A patch of hydrophobic side chains hemmed in by acids and bases poses a particular chemical problem: a binder must cover the nonpolar surface without stranding a charge or pushing like charges together. Here the patch spans a helix, an adjoining strand and nearby loops of a bacterial S-adenosylmethionine decarboxylase proenzyme, and the binder is a nanobody. All structures and binding outcomes are computational estimates, and none has been measured.

Target sequence: MSTEITALGRHCLVELYECPRERLDDAELVLAGVREAARRARATLLEERVHRFEPHGVTAIALLAESHISVHTWPEHGYAAVDVFTCGTQTDPVAAGMHLVAVLCARRHELRLVERGTDPHAKRAAS

Starting nanobody: QVQLVESGGGLVQAGGSLRLSCAASGRTLSAYLVGWFRQAPGKERESVAAIFWGSDFTHYADSVKGRFTISRDNSKNTVYLQMNSLKPEDTAVYYCAAGRIFSFGRDDKFDYWGQGTQVTVSS

A model of the two together, with the target as the first chain:
């Protein structure tokens, strides 16, 4: 019997700073980055949406079988917020988040990984 | 809460190899990363490599890329730094550290630090 409590999901929250404006305002680039991030997370992409804002900014969201990826950009601030949430033990949300750091050429970033679903009374998953 | 113990340091000739270990005691740190840092006398502490307990993602300083490899064994709560093709400028005290935030080169985001292990590379 395992004595380790296994989280139900892992949430990768990434702050991207000092990104080139051109990349942050490029909806095709952002969406392509999200698709590749899903692959790197070892996740299954189900659906995706992208929206281009006026006068600038992009939001892209991917629905995964394992949860989601989202990207929101503020080209005027050189900033993007990246959110990768995946369930299961076989996924790699950090790899996805770091891919987006590279695609958007952030000169600085902060990545935080948060465990979700760690209630000790919850049924433990096999891994 | 977390304790980190480095081992594997020593004296080695230039061109040689060493493997450092960082054993974590306490509970599983699946949301944590481990970073290796080093500090030579008279220099600021610098980042060397980082790995997450729950990811295959790794990061290396430019000065060690291709020579150093970071890896982990989750069953032993241990992170390794394999150092090959060692140079005299790699001489430093090597520290492992654990934290929840990864940011390139930053050491102020790490909550737990080991006591360090000396690596000396002779010319």
């Amino acid at each position: 019997m395992s004595t380790e409590i296994t989280a139900l999901g892992r949430h990768c929250l990434v702050e991207l700073y000092e990104c080139p404006r051109e990349r942050l305002d490029d909806a095709e680039l952002v969406l392509a980055g999200v698709r590749e991030a899903a692959r790197r997370a070892r996740a299954t992409l189900l659906e995706e949406r992208v929206h281009r804002f006026e006068p600038h900014g992009v939001t892209a969201i991917a629905l995964l079988a394992e949860s989601h990826i989202s990207v929101h950009t503020w080209p005027e601030h050189g900033y993007a917020a990246v959110d990768v949430f995946t369930c299961g033990t076989q996924t790699d949300p950090v790899a996805a988040g770091m891919h987006l750091v590279a695609v958007l050429c952030a000169r600085r970033h902060e990545l935080r990984l948060v465990e979700r679903g760690t209630d000790p009374h919850a049924k433990r998953a096999a891994s | 809460q977390v304790q980190l113990v480095e081992s594997g340091g020593g004296l080695v000739q230039a061109g040689g190899s060493l493997r450092l270990s960082c054993a974590a005691s306490g509970r599983t740190l699946s949301a944590y990363l481990v970073g290796w840092f080093r500090q030579a006398p008279g220099k600021e502490r610098e980042s060397v490599a980082a790995i997450f307990w729950g990811s295959d993602f790794t990061h290396y300083a430019d000065s060690v890329k291709g020579r150093f490899t970071i890896s982990r064994d989750n069953s032993k709560n241990t992170v390794y730094l394999q150092m090959n093709s060692l140079k005299p400028e790699d001489t430093a005290v090597y520290y492992c550290a654990a934290g929840r935030i990864f940011s390139f080169g930053r050491d102020d985001k790490f909550d737990y630090w080991g006591q360090g292990t000396q690596v000396t590379v002779s010319s």

Residues are numbered sequentially along each chain, without an antibody numbering scheme. Every mutation is in the nanobody, and each mutant is compared with the parent, the best design up to that point.

The first mutant combines Phe57Tyr in CDR2 with Ile101Asp in CDR3. Phe57 lies against the target's Val94 and Met98, and Ile101 against its Glu110 and Arg112. Relative to the parent, the pair makes the nanobody a far poorer predicted binder. Tyr57 keeps the old contacts and Asp101 forms a salt bridge with Arg112, but the binder's Lys109 loses its bridge to Glu110 and its Phe102 leaves Met98. A carboxylate so near Glu110 may cost more than it gains.

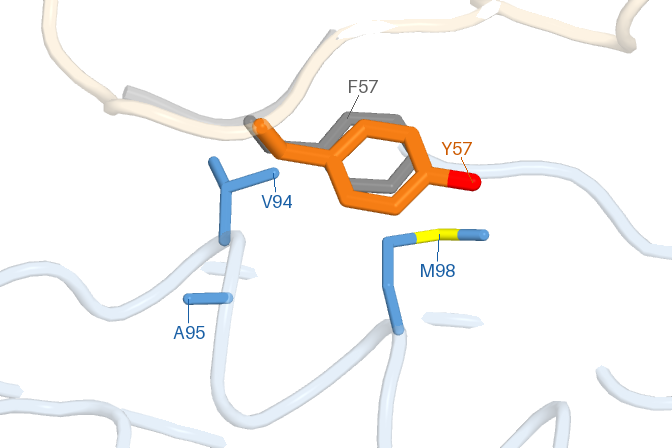
Phe57Tyr beside the target's Val94, Ala95 and Met98, with the old side chain gray, the new one orange and target residues blue. These views use one predicted model apiece and draw its polar contacts as dashes; only those that persist from model to model count as bonds in the text.

Phe57Leu comes with Lys109Asn in CDR3, replacing the ring on the target's Val94 and Met98 and the charged partner of its Glu110. When introduced into the parent, these mutations severely impair predicted binding. No reliable bound arrangement emerges, so reduced hydrophobic cover and the missing charge are both plausible causes.

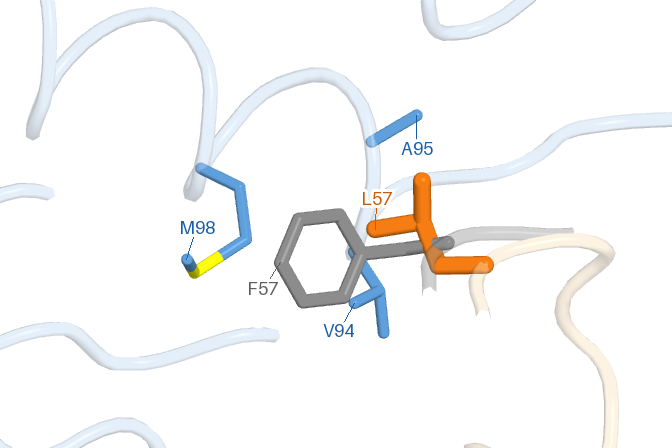
Phe57Leu near the target's Val94, Ala95 and Met98.

Phe52, in CDR2, covers the target's Val94 and Leu111, while Arg100, in CDR3, only grazes its Leu111, Arg112 and Leu113. Introduce Phe52Glu with Arg100Ile and the result is a steep decline in predicted binding. The nanobody's placement becomes uncertain. Burying a glutamate against valine and leucine is the likelier penalty, since a charge gives up water there without finding a partner.

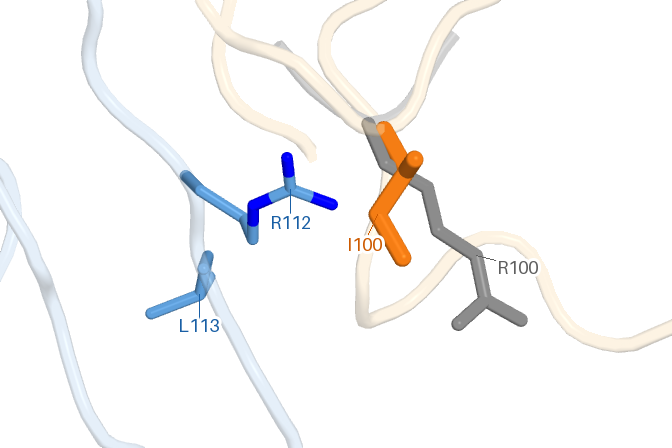
Arg100Ile, laid onto the parent's pose, near the target's Arg112 and Leu113.

Phe57Tyr returns with Phe104Ser, which replaces a CDR3 ring resting on the target's Met98 and His109. According to the prediction, the pair makes the nanobody better at holding the target. Tyr57 still covers Val94 and Met98, while Ser104 merely brushes His109. The ring at 104 appears dispensable, although the gain cannot be assigned to either mutation. This mutant becomes the parent.

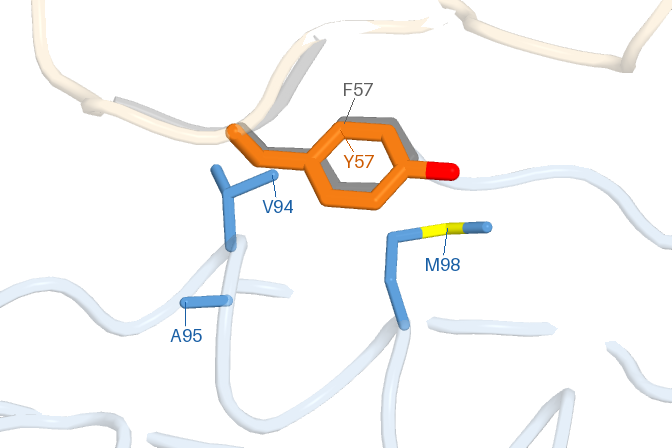
Phe57Tyr against the target's Val94, Ala95 and Met98.

Tyr57Arg alters that same ring on the target's helix, and Ser103Asp replaces a CDR3 serine that hydrogen-bonds to the backbone of the target's His109 and touches its Glu110. Compared with the parent, this mutant is predicted to be a much weaker binder. Its position on the target is unresolved. Either charge could be responsible, with arginine facing a nonpolar surface and aspartate approaching another acid.

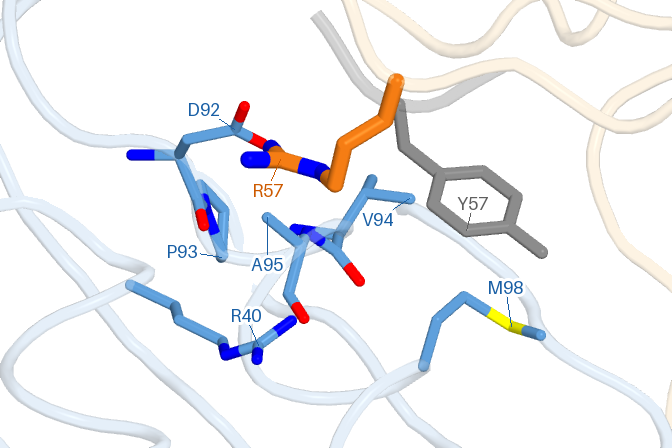
Tyr57Arg, laid onto the parent's pose, near the target's Asp92, Val94, Ala95 and Met98.

Ser55Lys changes a CDR2 residue that hydrogen-bonds to the target's Asp92 and sits against its Val94. On its own, the mutation greatly impairs predicted binding. The model finds no convincing complex. Although lysine might seem a natural partner for Asp92, the site probably needs a short side chain, and the target's Arg10 and Arg42 are nearby.

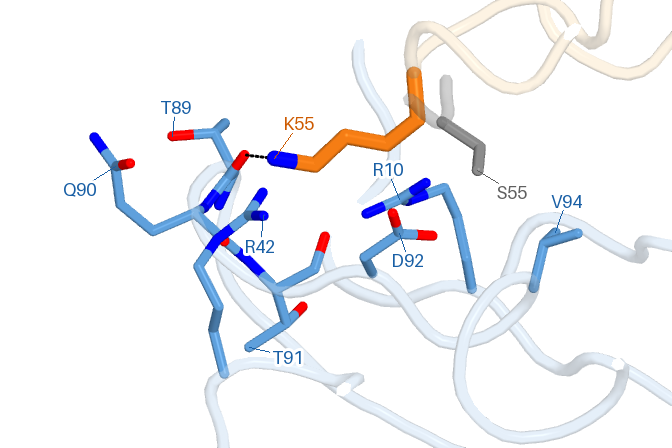
Ser55Lys among the target's Arg10, Arg42, Asp92 and Val94.

In CDR2, Asp56 forms a salt bridge with the target's Arg42 and a backbone hydrogen bond to its Asp92, despite their like charges. In CDR3, Phe102 rests on the target's Met98 and pairs backbone to backbone with its Leu111. Combining Asp56Asn with Phe102Leu brings a large drop in predicted binding. Both backbone bonds survive, but the salt bridge and the Met98 contact go. These losses seem to outweigh relief from the acid's repulsion.

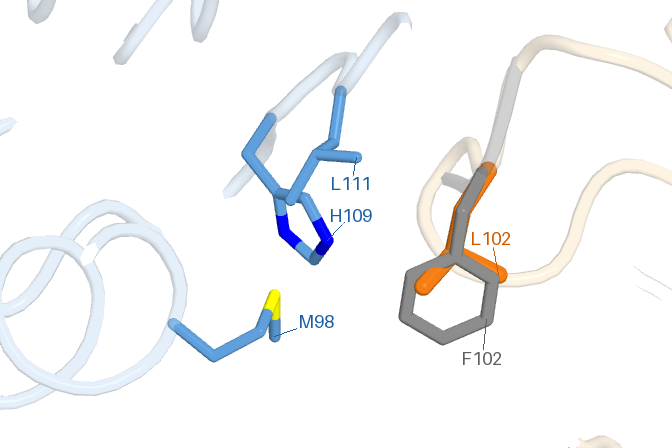
Phe102Leu near the target's Met98, His109 and Leu111.

Arg27Ala changes a CDR1 residue with no consistent contact, and Phe52Gly removes the ring now covering the target's Val94, Leu111 and Leu113. The prediction is that the nanobody holds the target much less well. Ala27 skims the target's Glu4, Gly52 makes no lasting contact, and the nanobody shifts. New backbone bonds from CDR3 apparently cannot make up for the uncovered hydrophobic patch.

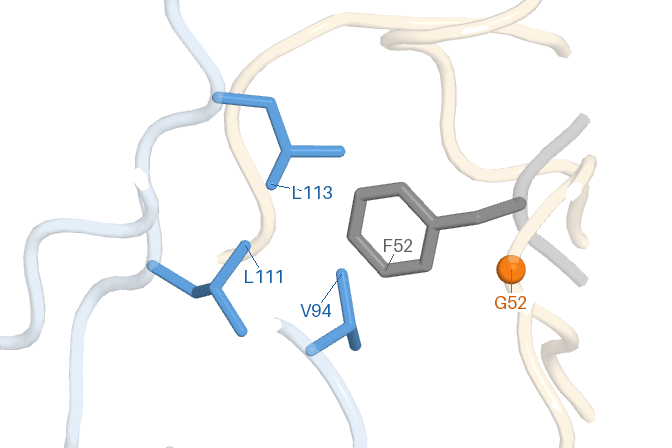
Phe52Gly near the target's Val94, Leu111 and Leu113.

Ile101Thr keeps a branched side chain against the target's Glu110 and Arg112, but makes it smaller and polar. Relative to the parent, it makes the nanobody a far poorer predicted binder. Thr101 reaches only Glu110, and the binder's Ser103 loses its contacts as the loop forms other backbone bonds. Isoleucine's nonpolar bulk may help seat CDR3, since even charged target residues offer hydrocarbon stems to lean on.

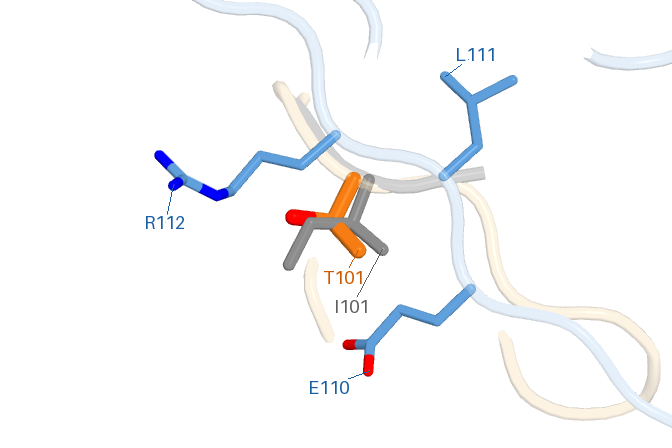
Ile101Thr beside the target's Glu110, Leu111 and Arg112.

Phe102Asp puts an acid in place of the ring on the target's Met98. Introduced alone, it sharply impairs predicted binding. The backbone bond to the target's Leu111 persists, but the Met98 contact goes, and the binder's Ile101 and Ser103 both leave the target's Glu110. The side chain thus seems to matter both for covering methionine and for positioning its neighbors.

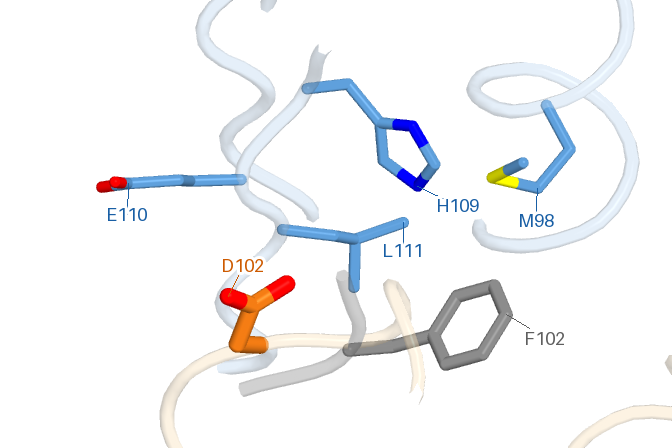
Phe102Asp near the target's Met98, His109, Glu110 and Leu111.

Arg100Lys preserves the charge of a residue that skirts the target's Leu111, Arg112 and Leu113, while Phe102Thr again replaces the ring on its Met98. Make both mutations and predicted binding falls steeply. Lys100 has no persistent contact, and Thr102 lies against Leu111, keeping the backbone bond but missing Met98. Threonine is probably too short, though the lysine may contribute.

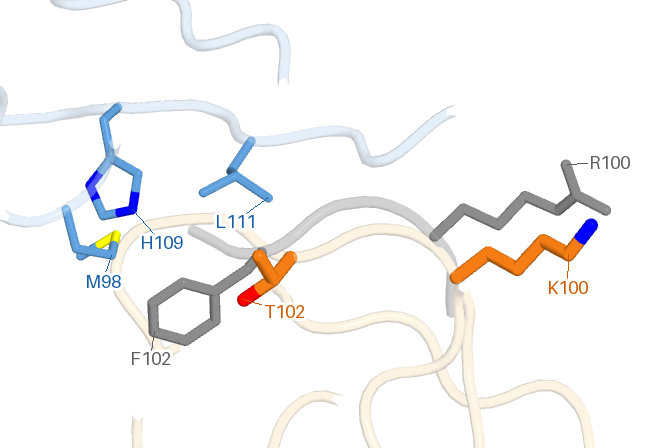
Phe102Thr and Arg100Lys, with the target's Met98, His109 and Leu111.

Ile101Ala trims the side chain on the target's Glu110 and Arg112, and Ser103Asn enlarges the one bonded to its His109 backbone. According to the model, the nanobody becomes much worse at holding the target. Ala101 retains only Arg112, Asn103 loses the hydrogen bond, and the binder's Phe102 trades the target's Met98 for His109. Changing both of the ring's neighbors appears to unseat it.

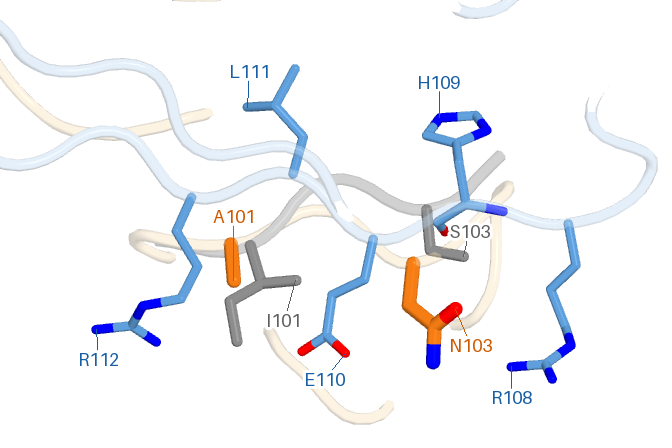
Ile101Ala and Ser103Asn along the target's His109, Glu110, Leu111 and Arg112.

Gly26Ile, at a CDR1 position with no regular contact, accompanies Phe102Asn at the ring on the target's Met98. Against the parent, this mutant is a far weaker binder in the prediction. Ile26 finds no partner, while Asn102 keeps its backbone bond and adds a hydrogen bond to the target's His109. That polar contact seems a poor exchange for covering Met98, although losing glycine's flexibility could also matter.

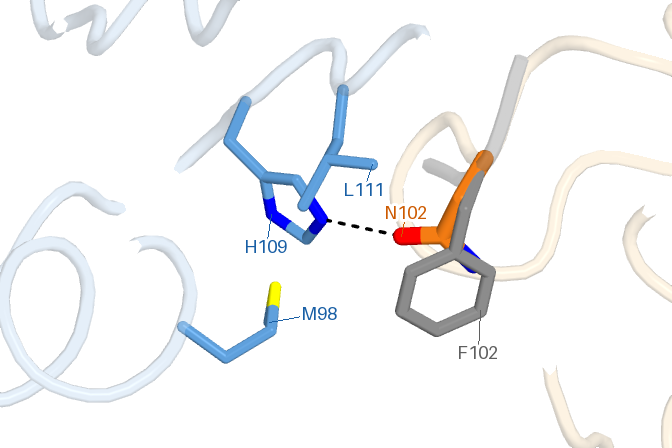
Phe102Asn near the target's Met98, His109 and Leu111.

Phe102Ile and Ser103His alter adjacent residues, one on the target's Met98 and Leu111, the other on its His109 and Glu110. Together they severely impair predicted binding. No dependable complex is available to explain why. Isoleucine may lack the ring's reach, or histidine may crowd the space that serine fills.

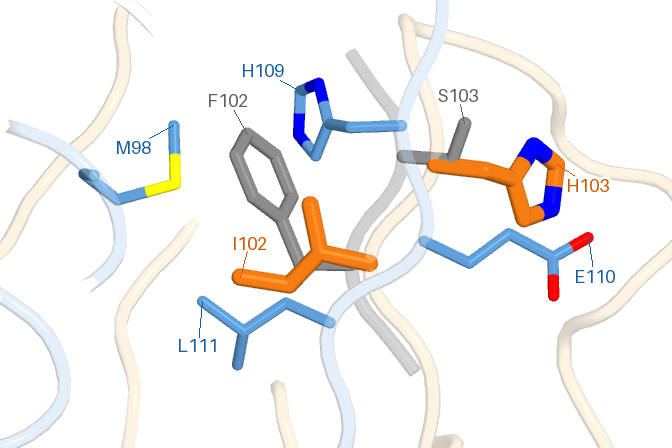
Phe102Ile and Ser103His near the target's Met98, His109, Glu110 and Leu111.

Ala31, in CDR1, touches the target's Glu115, and Ser55 bonds to its Asp92. Introduce Ala31Pro with Ser55Asp and what follows is a large decline in predicted binding. The bound geometry is uncertain. Aspartate would replace a hydrogen-bond donor with a charge that repels Asp92, while proline could distort CDR1.

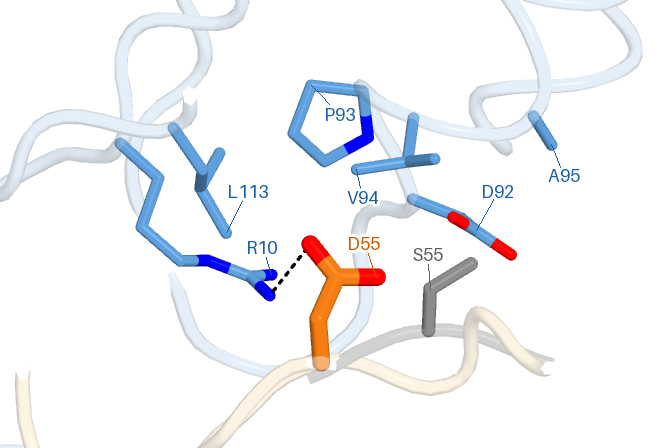
Ser55Asp near the target's Arg10, Asp92 and Val94.

Gly54Thr adds a side chain to a CDR2 residue whose backbone hydrogen-bonds to the target's Arg10. The prediction has the nanobody holding the target better. Thr54 keeps that bond and reaches the target's Ile5, while the binder's Leu29 and Ser30 engage the target's N-terminus at Ser2 and Thr3. Tyr57 gives up the target's Val94, but threonine seems to compensate by filling vacant space and steadying the N-terminal segment. This mutant becomes the parent.

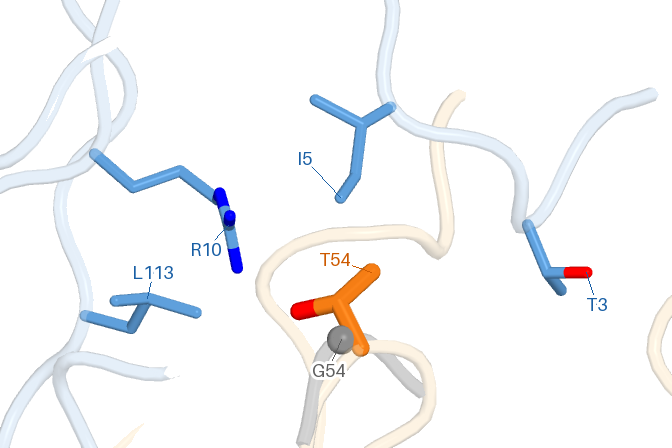
Gly54Thr among the target's Thr3, Ile5, Arg10 and Leu113.

Thr28Ser shortens a CDR1 residue in light contact with the target's Ser2 and Glu115, and Ala31Thr enlarges the one resting on Glu115. Relative to the parent, the pair makes the nanobody a better predicted binder. Ser28 still brushes Ser2, and Thr31 spans Glu115 and the target's Leu113. That added reach may explain the gain, though it is not tested alone and some packing elsewhere lapses, including Phe52 on Leu113. Both mutations are carried forward.

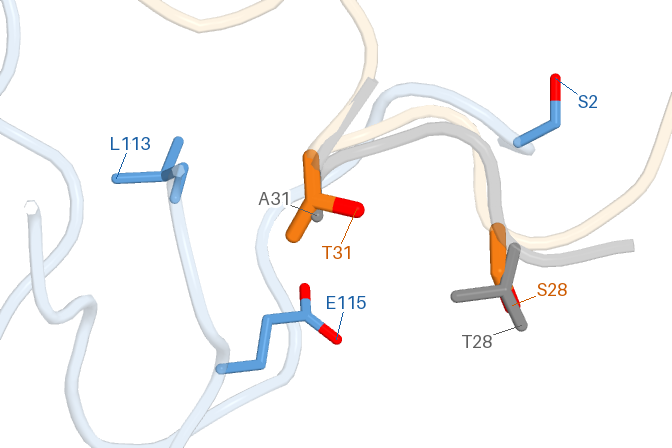
Ala31Thr and Thr28Ser near the target's Ser2, Leu113 and Glu115.

Tyr57Leu and Ile101Val shrink side chains that now lie, respectively, on the target's Ala95 and Met98 and on its Glu110. When introduced into the parent, they greatly impair predicted binding. Leu57 keeps only Met98, Val101 touches both Glu110 and the target's Arg112, and the binder's Leu29 and framework Asn74 lose bonds to the target's N-terminus. The ring at 57 may help orient the whole nanobody, but the local contacts do not explain these distant losses.

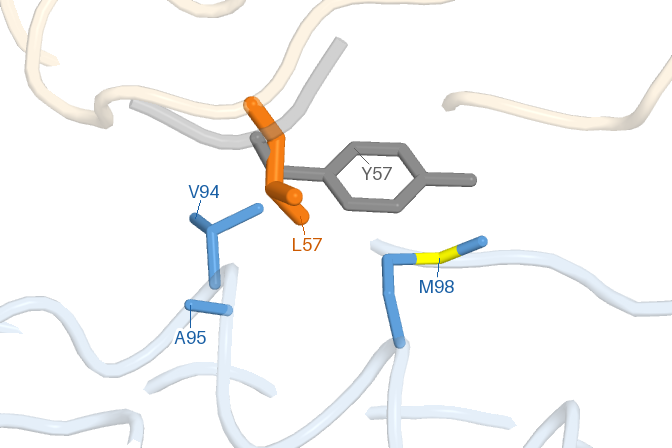
Tyr57Leu beside the target's Val94, Ala95 and Met98.

The best design therefore carries Thr28Ser, Ala31Thr, Gly54Thr, Phe57Tyr and Phe104Ser. It is predicted to bind far better than the starting nanobody, with a confidently modeled interface.

Final nanobody: QVQLVESGGGLVQAGGSLRLSCAASGRSLSTYLVGWFRQAPGKERESVAAIFWTSDYTHYADSVKGRFTISRDNSKNTVYLQMNSLKPEDTAVYYCAAGRIFSSGRDDKFDYWGQGTQVTVSS

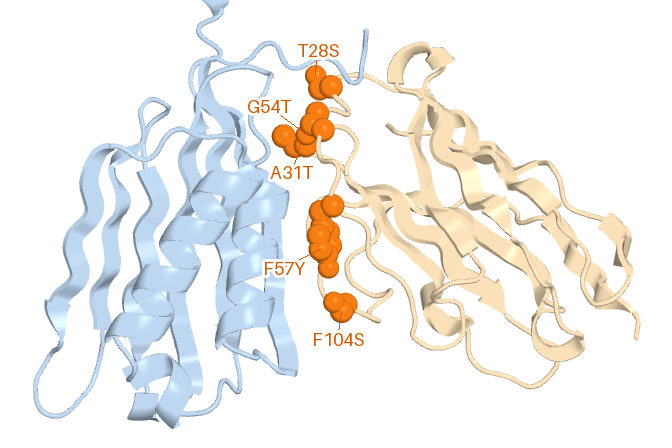
The final complex, with the target pale blue, the nanobody pale orange and the side chains that differ from the start shown as orange spheres.

The predictions favor aromatic cover for this target's hydrophobic center: the binder's Phe52 over the target's Val94 and Leu111, Tyr57 over Ala95 and Met98, and Phe102 over Met98 and His109. Isoleucine is favored at 101, whereas 104 needs no ring. At the rim, the favored design uses threonines at 54 and 31 to reach the target's Ile5 and Leu113, and engages the target's N-terminus through CDR1 and the framework.

The polar contacts appear to need an exact fit. The predictions favor small, neutral serines at binder positions 55 and 103, bonded to the target's Asp92 and His109 backbone, and the best design keeps Asp56 paired with the target's Arg42 and Lys109 with its Glu110. Several of these preferences rest only on double mutants. The changes to avoid, on this evidence, are replacing the central rings with smaller or charged residues, crowding the serine sites, and trading hydrophobic cover for a new hydrogen bond or salt bridge.